# Designing a minibinder against a lecithin retinol acyltransferase family protein

The target is a lecithin retinol acyltransferase family protein from Gammaproteobacteria, and the sequence used may be one domain of it.

Target sequence: MIGIIPHLNEFKKRRVKPVIGSVVYCDLISNFASHSGIYIGNNQIVHLNGRGQIEMVSPEKFITGTTAYSINVSCRGKKAVGSRTVANRAKKKLNTSREYNLFFDNCHQFVAGCLTSDFDNNANNFLWILEMTTEEKLGSDNWRLWEV

Starting binder, a 68-residue miniprotein: MTAAEMARLDEALRRAADEARAELRAAGDPSARVVSNVLSDGKRYVYEFSPGKASKRSLIIRFIKEVV

The predicted pose of the binder on its target:
């Protein structure tokens, strides 16, 4: 099917599958807020949900209740990048909880903790800061869409 | 915090980051740090900026505290 929203024919060139330890994000509210997680393989994402639970979800559940149609994946050039160490940090936090606060302790801070091993870094309040952290730790330079 | 307050803090923090980047570039010292007071909606947020390693423009940003 041809996409209805600006999914132009060029989007086939932008598609990618994540690798273990890729950072992923989607729009929580279009152009306003975003939601992030760590891909751990087997079509599973670990994220801090809005109830403060660190859980493993499918990509479909990851975007449920958001304005997103697709998921952005950390990439260098045309290939997804990730880290098995980052994925392992995410998995070690499964079934634990954290205070969820849209500003101070949100999904981006959890992801940054996985990237840096420092889960108390409050500066990752905003997506643009998480993008810089991802560049620093994974060597990413762009984001490409994952068709789910 | 409201969505509008978050948006204003985001803009203020981006400006502080741009200024810190310029200062760190001028210093040329990878151990240099810039501590900034970011003012938004009557609150003061203290951030620390240091040079990142990914590129000459990258920053490491740490939130220090909110001052009432």
């Amino acid at each position: 099917m041809i996409g209805i929203i600006p999914h132009l024919n060029e989007f086939k060139k932008r598609r990618v599958k994540p690798v273990i330890g890729s950072v992923v994000y989607c729009d929580l509210i279009s152009n306003f807020a975003s939601h992030s997680g760590i891909y751990i393989g087997n079509n599973q994402i670990v994220h801090l949900n809005g109830r403060g639970q660190i859980e493993m979800v499918s990509p479909e559940k990851f975007i449920t209740g958001t304005t997103a149609y697709s998921i952005n994946v950390s990439c260098r050039g045309k290939k997804a990048v990730g880290s098995r160490t980052v994925a392992n940090r995410a998995k070690k936090k499964l079934n634990t909880s954290r205070e969820y606060n849209l500003f101070f302790d949100n999904c981006h801070q959890f992801v940054a903790g996985c990237l840096t091993s420092d889960f108390d870094n409050n500066a990752n309040n905003f997506l643009w800061i998480l993008e810089m952290t991802t560049e620093e730790k994974l060597g990413s330079d762009n984001w490409r869409l994952w068709e789910v | 915090m409201t969505a509008a307050e978050m948006a204003r803090l985001d803009e203020a923090l981006r400006r502080a980051a741009d200024e810190a980047r310029a200062e760190l570039r001028a210093a040329g010292d990878p151990s240099a740090r810039v501590v900034s007071n970011v003012l938004s909606d009557g609150k003061r947020y203290v951030y620390e900026f240091s040079p990142g390693k990914a590129s000459k423009r990258s920053l490491i940003i740490r939130f220090i505290k909110e001052v009432v």

The target's site combines helical residues, including Phe104, Trp128, Met132 and Glu136, with loop residues such as Asn121, Ala123 and Phe126. The binder meets it with its first helix, two strands and the loop between those strands.

All structures here are computed, and each statement about binding is a prediction from a modeled interface, not a measurement. Every design is made from, and compared with, the best one so far, called the reference. Changes are always to the binder.

## The first helix and the target's aromatic residues

What happens when leucine 13 changes to isoleucine and arginine 14 to methionine?

Prediction: binding is greatly reduced. In the reference, the binder's Leu13 rests against the target's Phe126 and Trp128, and Arg14 lies along Trp128. The new design cannot be placed reliably on the target. Different branching at 13 or the lost charge at 14 could be responsible, but the pair does not separate them.

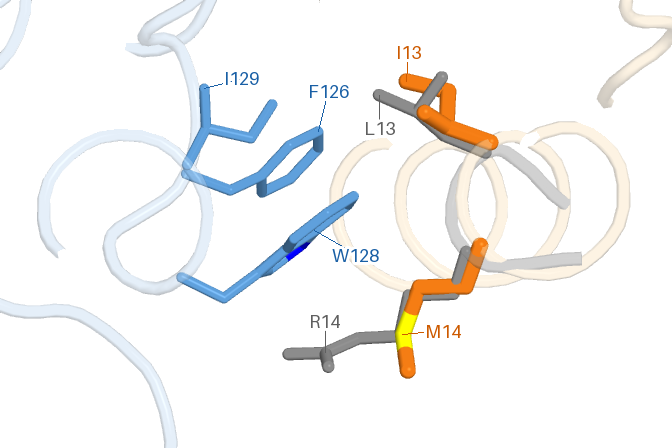
Leucine 13 to isoleucine and arginine 14 to methionine, overlaid on the reference pose near Phe126, Trp128 and Ile129, with old side chains gray, new ones orange and target residues blue. Throughout, dashed lines are the polar contacts of just the one model drawn; a bond that most other predictions lack is treated as absent in the text.

How does leucine 13 to glutamate fare?

Prediction: binding is sharply reduced, and no dependable pose emerges. Leucine offers a nonpolar surface to the target's Phe126 and Trp128. Glutamate brings a charge that is probably costly to shield from water between those rings.

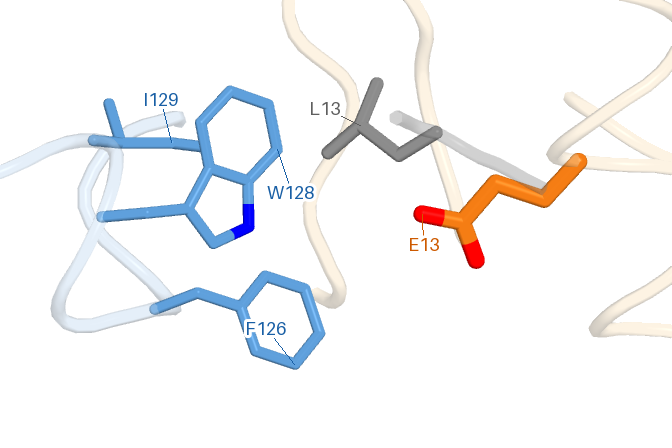
Leucine 13 to glutamate, overlaid on the reference pose beside the target's Phe126, Trp128 and Ile129.

What follows from changing alanine 7 to isoleucine?

Prediction: binding is improved. The binder's Ala7, in the first helix, has no consistent partner, whereas Ile7 reaches the target's Phe32. The larger side chain plausibly covers nonpolar surface that alanine leaves open. This design becomes the reference.

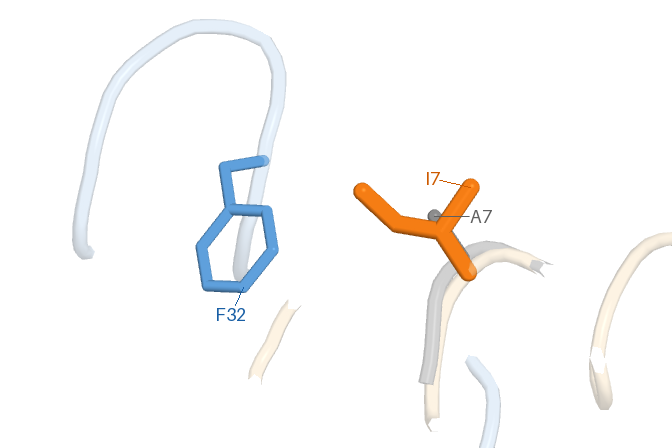
Alanine 7 to isoleucine, with the target's Phe32.

What about leucine 13 to tryptophan?

Prediction: binding is much reduced. Leucine's contacts with the target's Phe126 and Trp128 give way to an uncertain placement of the binder. Tryptophan is largely nonpolar, but its rigid double ring may be too bulky here.

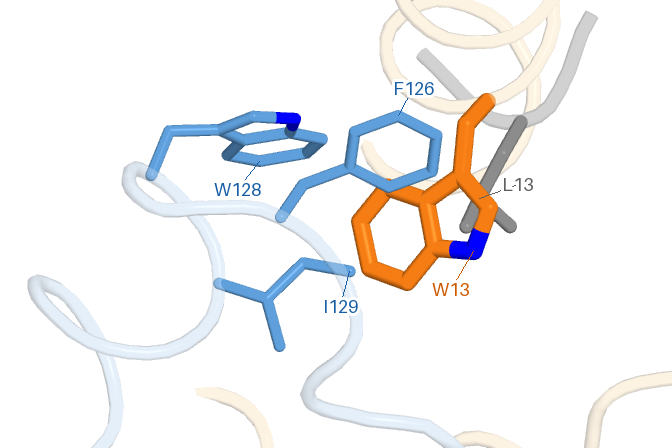
Leucine 13 to tryptophan, near the target's Phe126, Trp128 and Ile129.

Suppose leucine 13 changes to methionine and glutamate 23 to arginine. How does binding respond?

Prediction: it is improved, and both changes enter the reference. The binder's Met13 keeps the contact with the target's Trp128 but loses the one with Phe126. Position 23, farther along the helix, has no lasting target contact before or after. Flexible, unbranched methionine may settle well against the tryptophan, though the charge reversal could also matter, so neither change earns the credit alone.

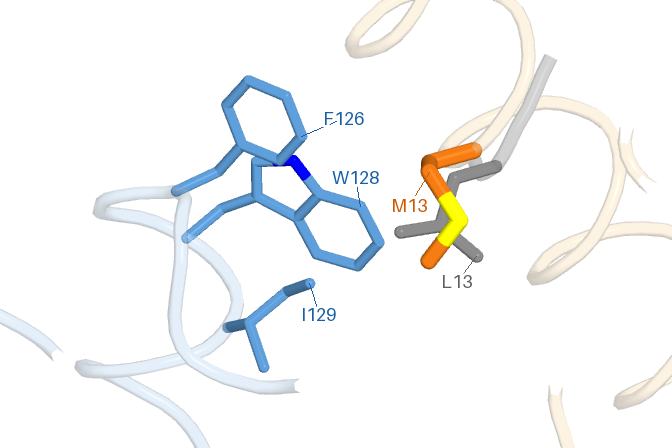
Leucine 13 to methionine, beside the target's Phe126, Trp128 and Ile129.

What is the effect of arginine 14 to lysine?

Prediction: binding is reduced. Both side chains are positive, and both lie against the target's Trp128, so the contacts do not explain the difference. Arginine's flat tip may suit the ring better in this setting. The reference keeps Arg14.

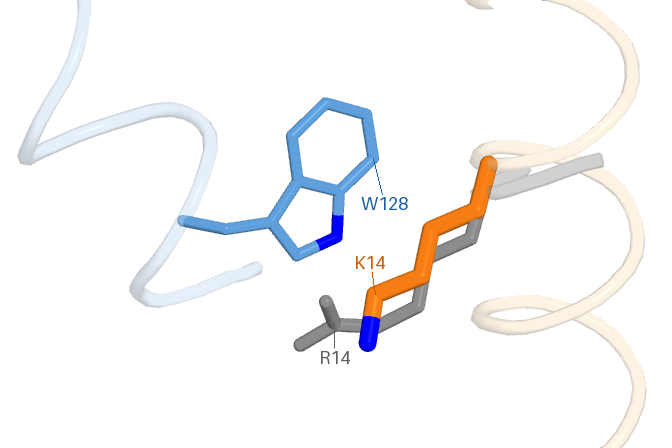
Arginine 14 to lysine, with the target's Trp128.

## The strands, loops and neighboring helix face

Where do methionine 1 to alanine and leucine 59 to lysine lead?

Prediction: binding is heavily reduced, with no trustworthy pose. In the reference, the binder's terminal Met1 touches the target's Phe103, and Leu59 in the third strand touches Met132. One change shortens a nonpolar side chain and the other replaces one with a charge, so either could do the damage.

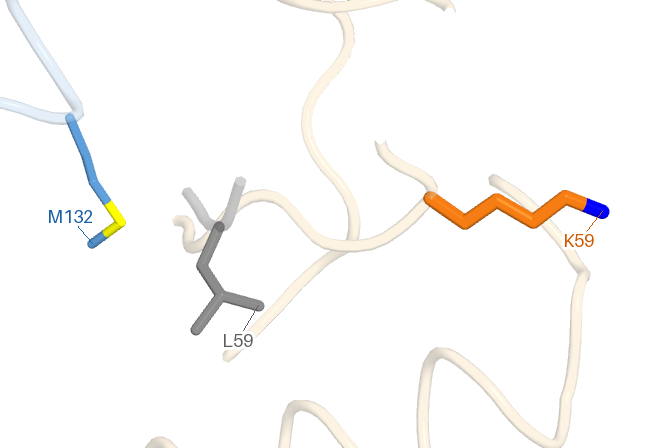
Leucine 59 to lysine, overlaid on the reference pose next to the target's Met132.

How does the design respond to aspartate 10 to lysine together with glycine 52 to asparagine?

Prediction: binding is greatly reduced, and the binder's position becomes uncertain. Its helical Asp10 had touched the target's Phe126 and hydrogen bonded to Trp128, while Gly52 in the loop only grazed Glu136. Lysine cannot accept a hydrogen bond as aspartate does. Replacing glycine may also strain the loop, so the cause remains open.

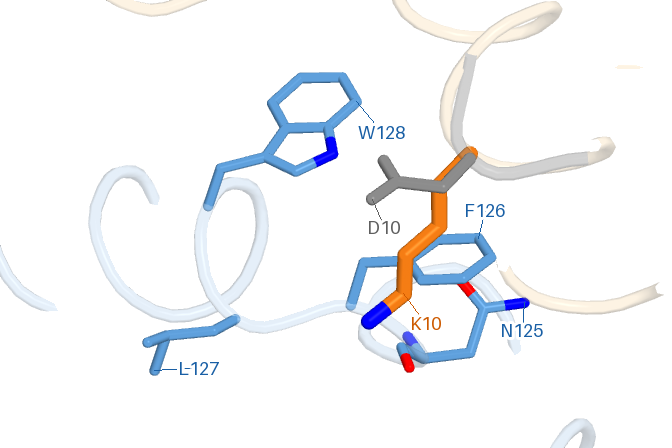
Aspartate 10 to lysine, overlaid on the reference pose near the target's Asn125, Phe126, Leu127 and Trp128.

What if arginine 14 to lysine is paired with tyrosine 45 to lysine?

Prediction: binding is improved, and this pair is carried forward. The binder's Lys14 still meets the target's Trp128. In the second strand, Tyr45 had touched the target's Phe103 and Phe104, but Lys45 has no regular partner. Elsewhere, the binder's Met1 and Leu9 lose the target's Phe103, and Met6 loses Leu102, while the binder's Ile61 gains a backbone hydrogen bond to Asn121.

Since Lys14 alone reduces predicted binding on the same reference, the gain points to Lys45, at least in this pairing. Removing the tyrosine may let the third strand sit better against the target's loop.

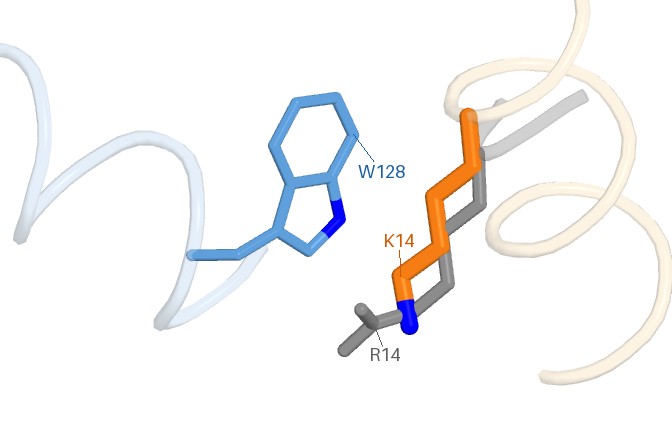
Arginine 14 to lysine, against the target's Trp128.

What comes of lysine 53 to tyrosine with leucine 59 to arginine?

Prediction: binding is strongly reduced, and no reliable complex is modeled. In the reference, the binder's Lys53 makes a backbone hydrogen bond to the target's Glu136, and Leu59 meets Met132. Tyrosine removes a positive charge near that glutamate, while arginine puts one beside the methionine. Both designs with a charge at 59 fare poorly, though each includes another change.

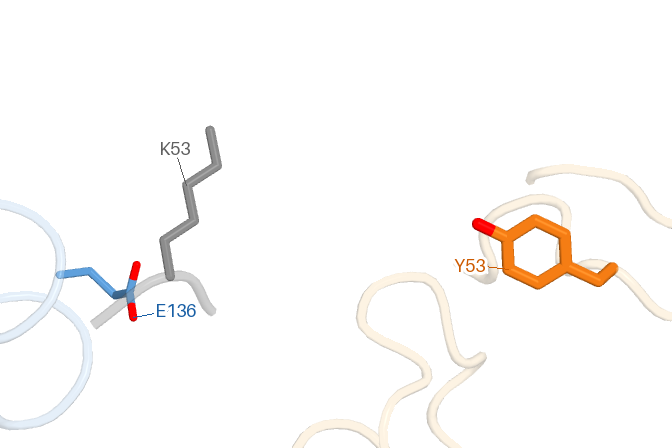
Lysine 53 to tyrosine, overlaid on the reference pose by the target's Glu136.

## The start of the helix and nearby strand positions

How do methionine 6 to valine and tyrosine 47 to phenylalanine perform?

Prediction: binding is reduced. The binder's Met6 only brushes the target's Phe104 and Phe126, whereas Val6 sits against Phe126. Position 47, in the second strand, touches the target's Ala123 either way. These contacts do not account for the decline, which might reflect valine's weaker preference for helices or the missing tyrosine hydroxyl.

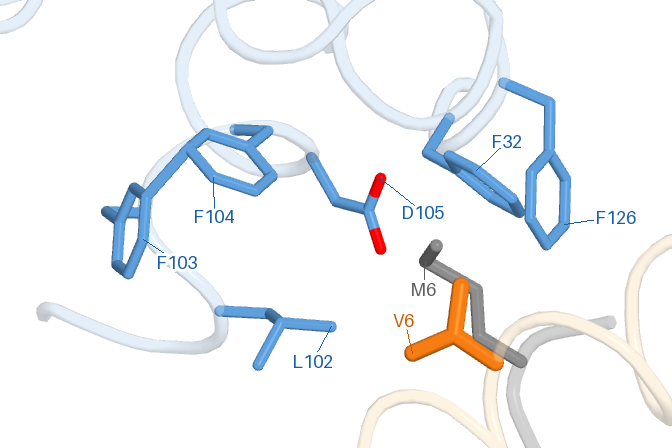
Methionine 6 to valine, among the target's Phe32, Leu102, Phe103, Phe104, Asp105 and Phe126.

What does alanine 3 to phenylalanine do?

Prediction: binding is reduced. The binder's Ala3 has no consistent target contact in the reference, while Phe3 reaches the target's Ile29 and Phe104. The ring may be awkward to accommodate, but the contacts leave the result unexplained. Extra nonpolar contact does not guarantee a gain.

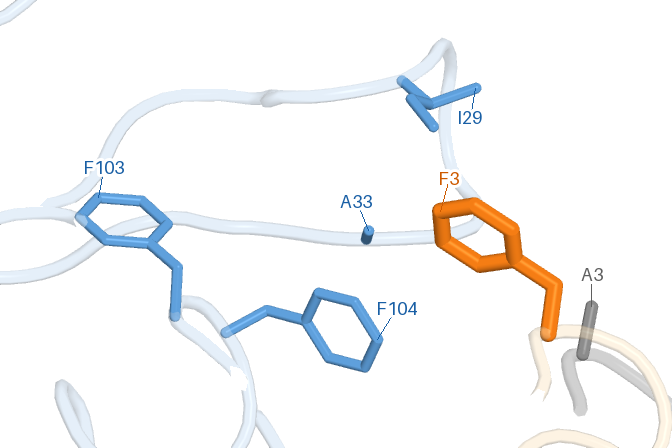
Alanine 3 to phenylalanine, near the target's Ile29, Ala33, Phe103 and Phe104.

And aspartate 10 to threonine, combined with arginine 62 to asparagine?

Prediction: binding is sharply reduced, leaving no dependable pose. The binder's Asp10 had met the target's Phe126 and Trp128, while Arg62 in the third strand lightly touched Asp118, Asn121 and Ala123. Threonine may be a poor substitute in the hydrogen bond to Trp128, and asparagine gives up any attraction to Asp118. Their separate effects are unknown.

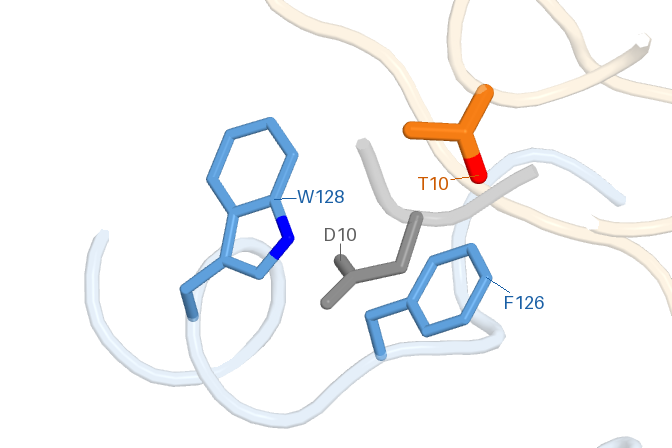
Aspartate 10 to threonine, overlaid on the reference pose beside the target's Phe126 and Trp128.

## The third strand and the target's loop

What happens with phenylalanine 63 to leucine?

Prediction: binding is greatly reduced. The binder's Phe63 forms a backbone hydrogen bond to the target's Asn121 and rests against Asn122 and Ala123. Leu63 keeps the bond but loses the other contacts, suggesting that the backbone bond alone is not enough.

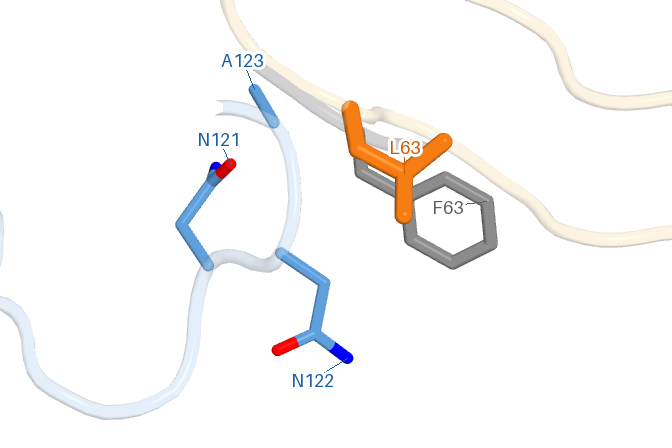
Phenylalanine 63 to leucine, with the target's Asn121, Asn122 and Ala123.

How does phenylalanine 63 to methionine compare with the reference?

Prediction: binding is much reduced here too. Met63 retains both the bond to the target's Asn121 and the contacts with Asn122 and Ala123, so lost partners cannot explain both results. More likely, a broad, rigid ring fits this place in a way that neither replacement can.

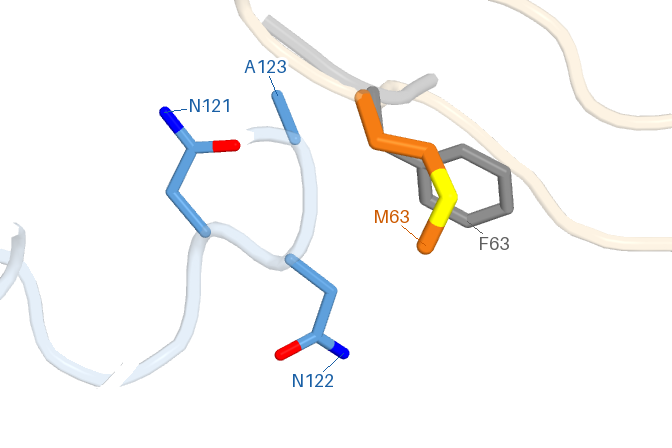
Phenylalanine 63 to methionine, with the target's Asn121, Asn122 and Ala123.

## Around the target's helix, from Trp128 to Glu136

What results from arginine 21 to valine and lysine 53 to threonine?

Prediction: binding is strongly reduced. The binder's helical Arg21 skims the target's Met132, a contact that Val21 lacks. Thr53 keeps the backbone bond to the target's Glu136 and adds a further hydrogen bond to it. However, the binder's Ala54 loses its close packing with Glu136, Ser58 loses its bond to that residue, and Ile61 loses its bond to Asn121. The local gain seems outweighed by wider disruption, which either change could cause.

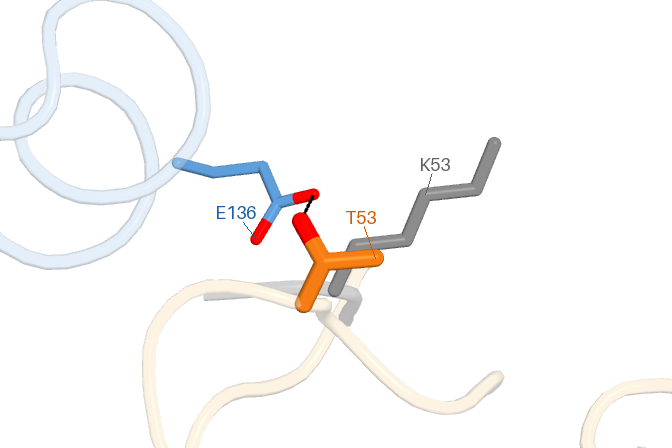
Lysine 53 to threonine, next to the target's Glu136.

How does aspartate 10 to methionine fare alongside methionine 13 to alanine?

Prediction: binding is heavily reduced, and the binder cannot be positioned with confidence. Both original residues contact the target's Trp128, and Asp10 also touches Phe126. The changes remove a strong hydrogen bond acceptor and shrink a nonpolar side chain, probably undermining the helix's hold on the tryptophan.

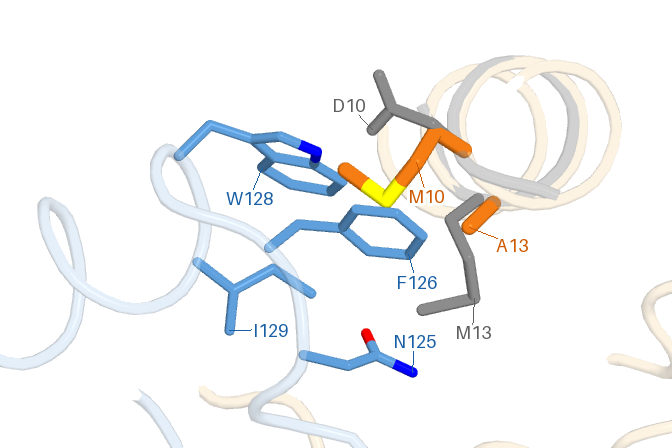
Aspartate 10 to methionine and methionine 13 to alanine, overlaid on the reference pose near the target's Asn125, Phe126, Trp128 and Ile129.

What about methionine 1 to arginine with serine 58 to threonine?

Prediction: binding is greatly reduced, without a reliable pose. In the reference, the binder's Met1 touches the target's Phe104, and Ser58 in the loop hydrogen bonds to Glu136. Arginine adds charge at a nonpolar contact, while threonine's extra methyl group could crowd the loop. Either may be responsible.

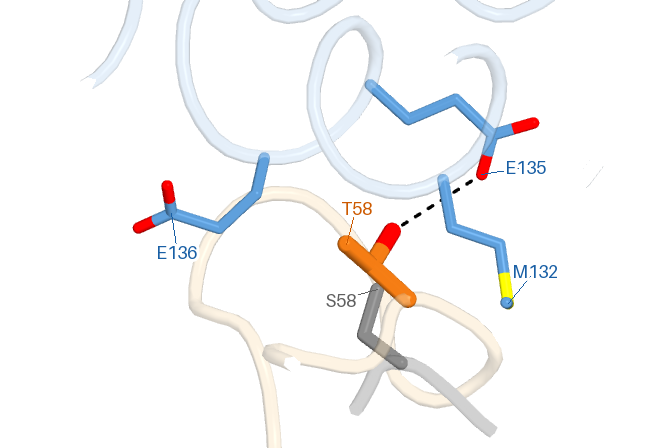
Serine 58 to threonine, overlaid on the reference pose near the target's Met132, Glu135 and Glu136.

## What this target wants from a binder

The best design carries alanine 7 to isoleucine, leucine 13 to methionine, arginine 14 to lysine, glutamate 23 to arginine and tyrosine 45 to lysine. Its predicted binding is greatly improved over the start, and its interface is modeled with confidence.

Final sequence: MTAAEMIRLDEAMKRAADEARARLRAAGDPSARVVSNVLSDGKRKVYEFSPGKASKRSLIIRFIKEVV

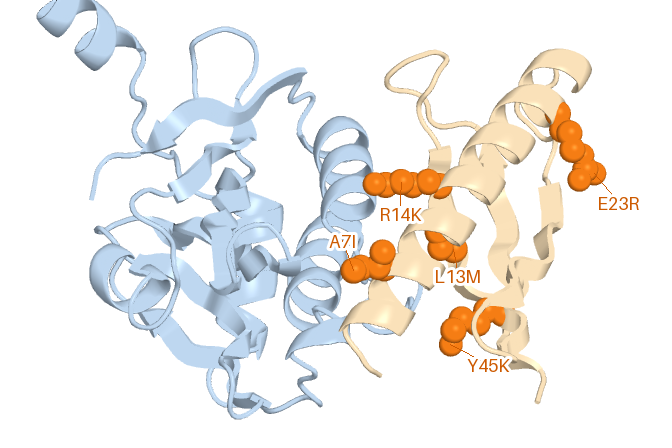
The final complex, with the target pale blue, the binder pale orange and side chains that differ from the start as orange spheres.

The predictions favor a helix that surrounds the target's Trp128 with the binder's Asp10, Met13, Lys14 and Ala17, while Leu9 meets Phe126. Position 13 appears to need a medium-sized nonpolar side chain, and glutamate and tryptophan are best avoided there. Aspartate is the safest choice at 10, although its replacements all come with other changes. Isoleucine at 7 helps when introduced, but its contact with the target's Phe32 does not persist in the final model.

On the third strand, the predictions favor phenylalanine at 63, nonpolar Leu59 and Ile61 against the target's Met132, and backbone bonds from positions 61 and 63 to Asn121. Lysine is preferred to tyrosine at 45, at least alongside Lys14. The binder's Lys53, Ala54 and Ser58 hold the target's Glu136 and seem best left intact, as does Met1 against Phe104. The models also discourage phenylalanine at 3 and, less certainly, a charge at 59. Across this site, they favor a good overall fit more than any added contact.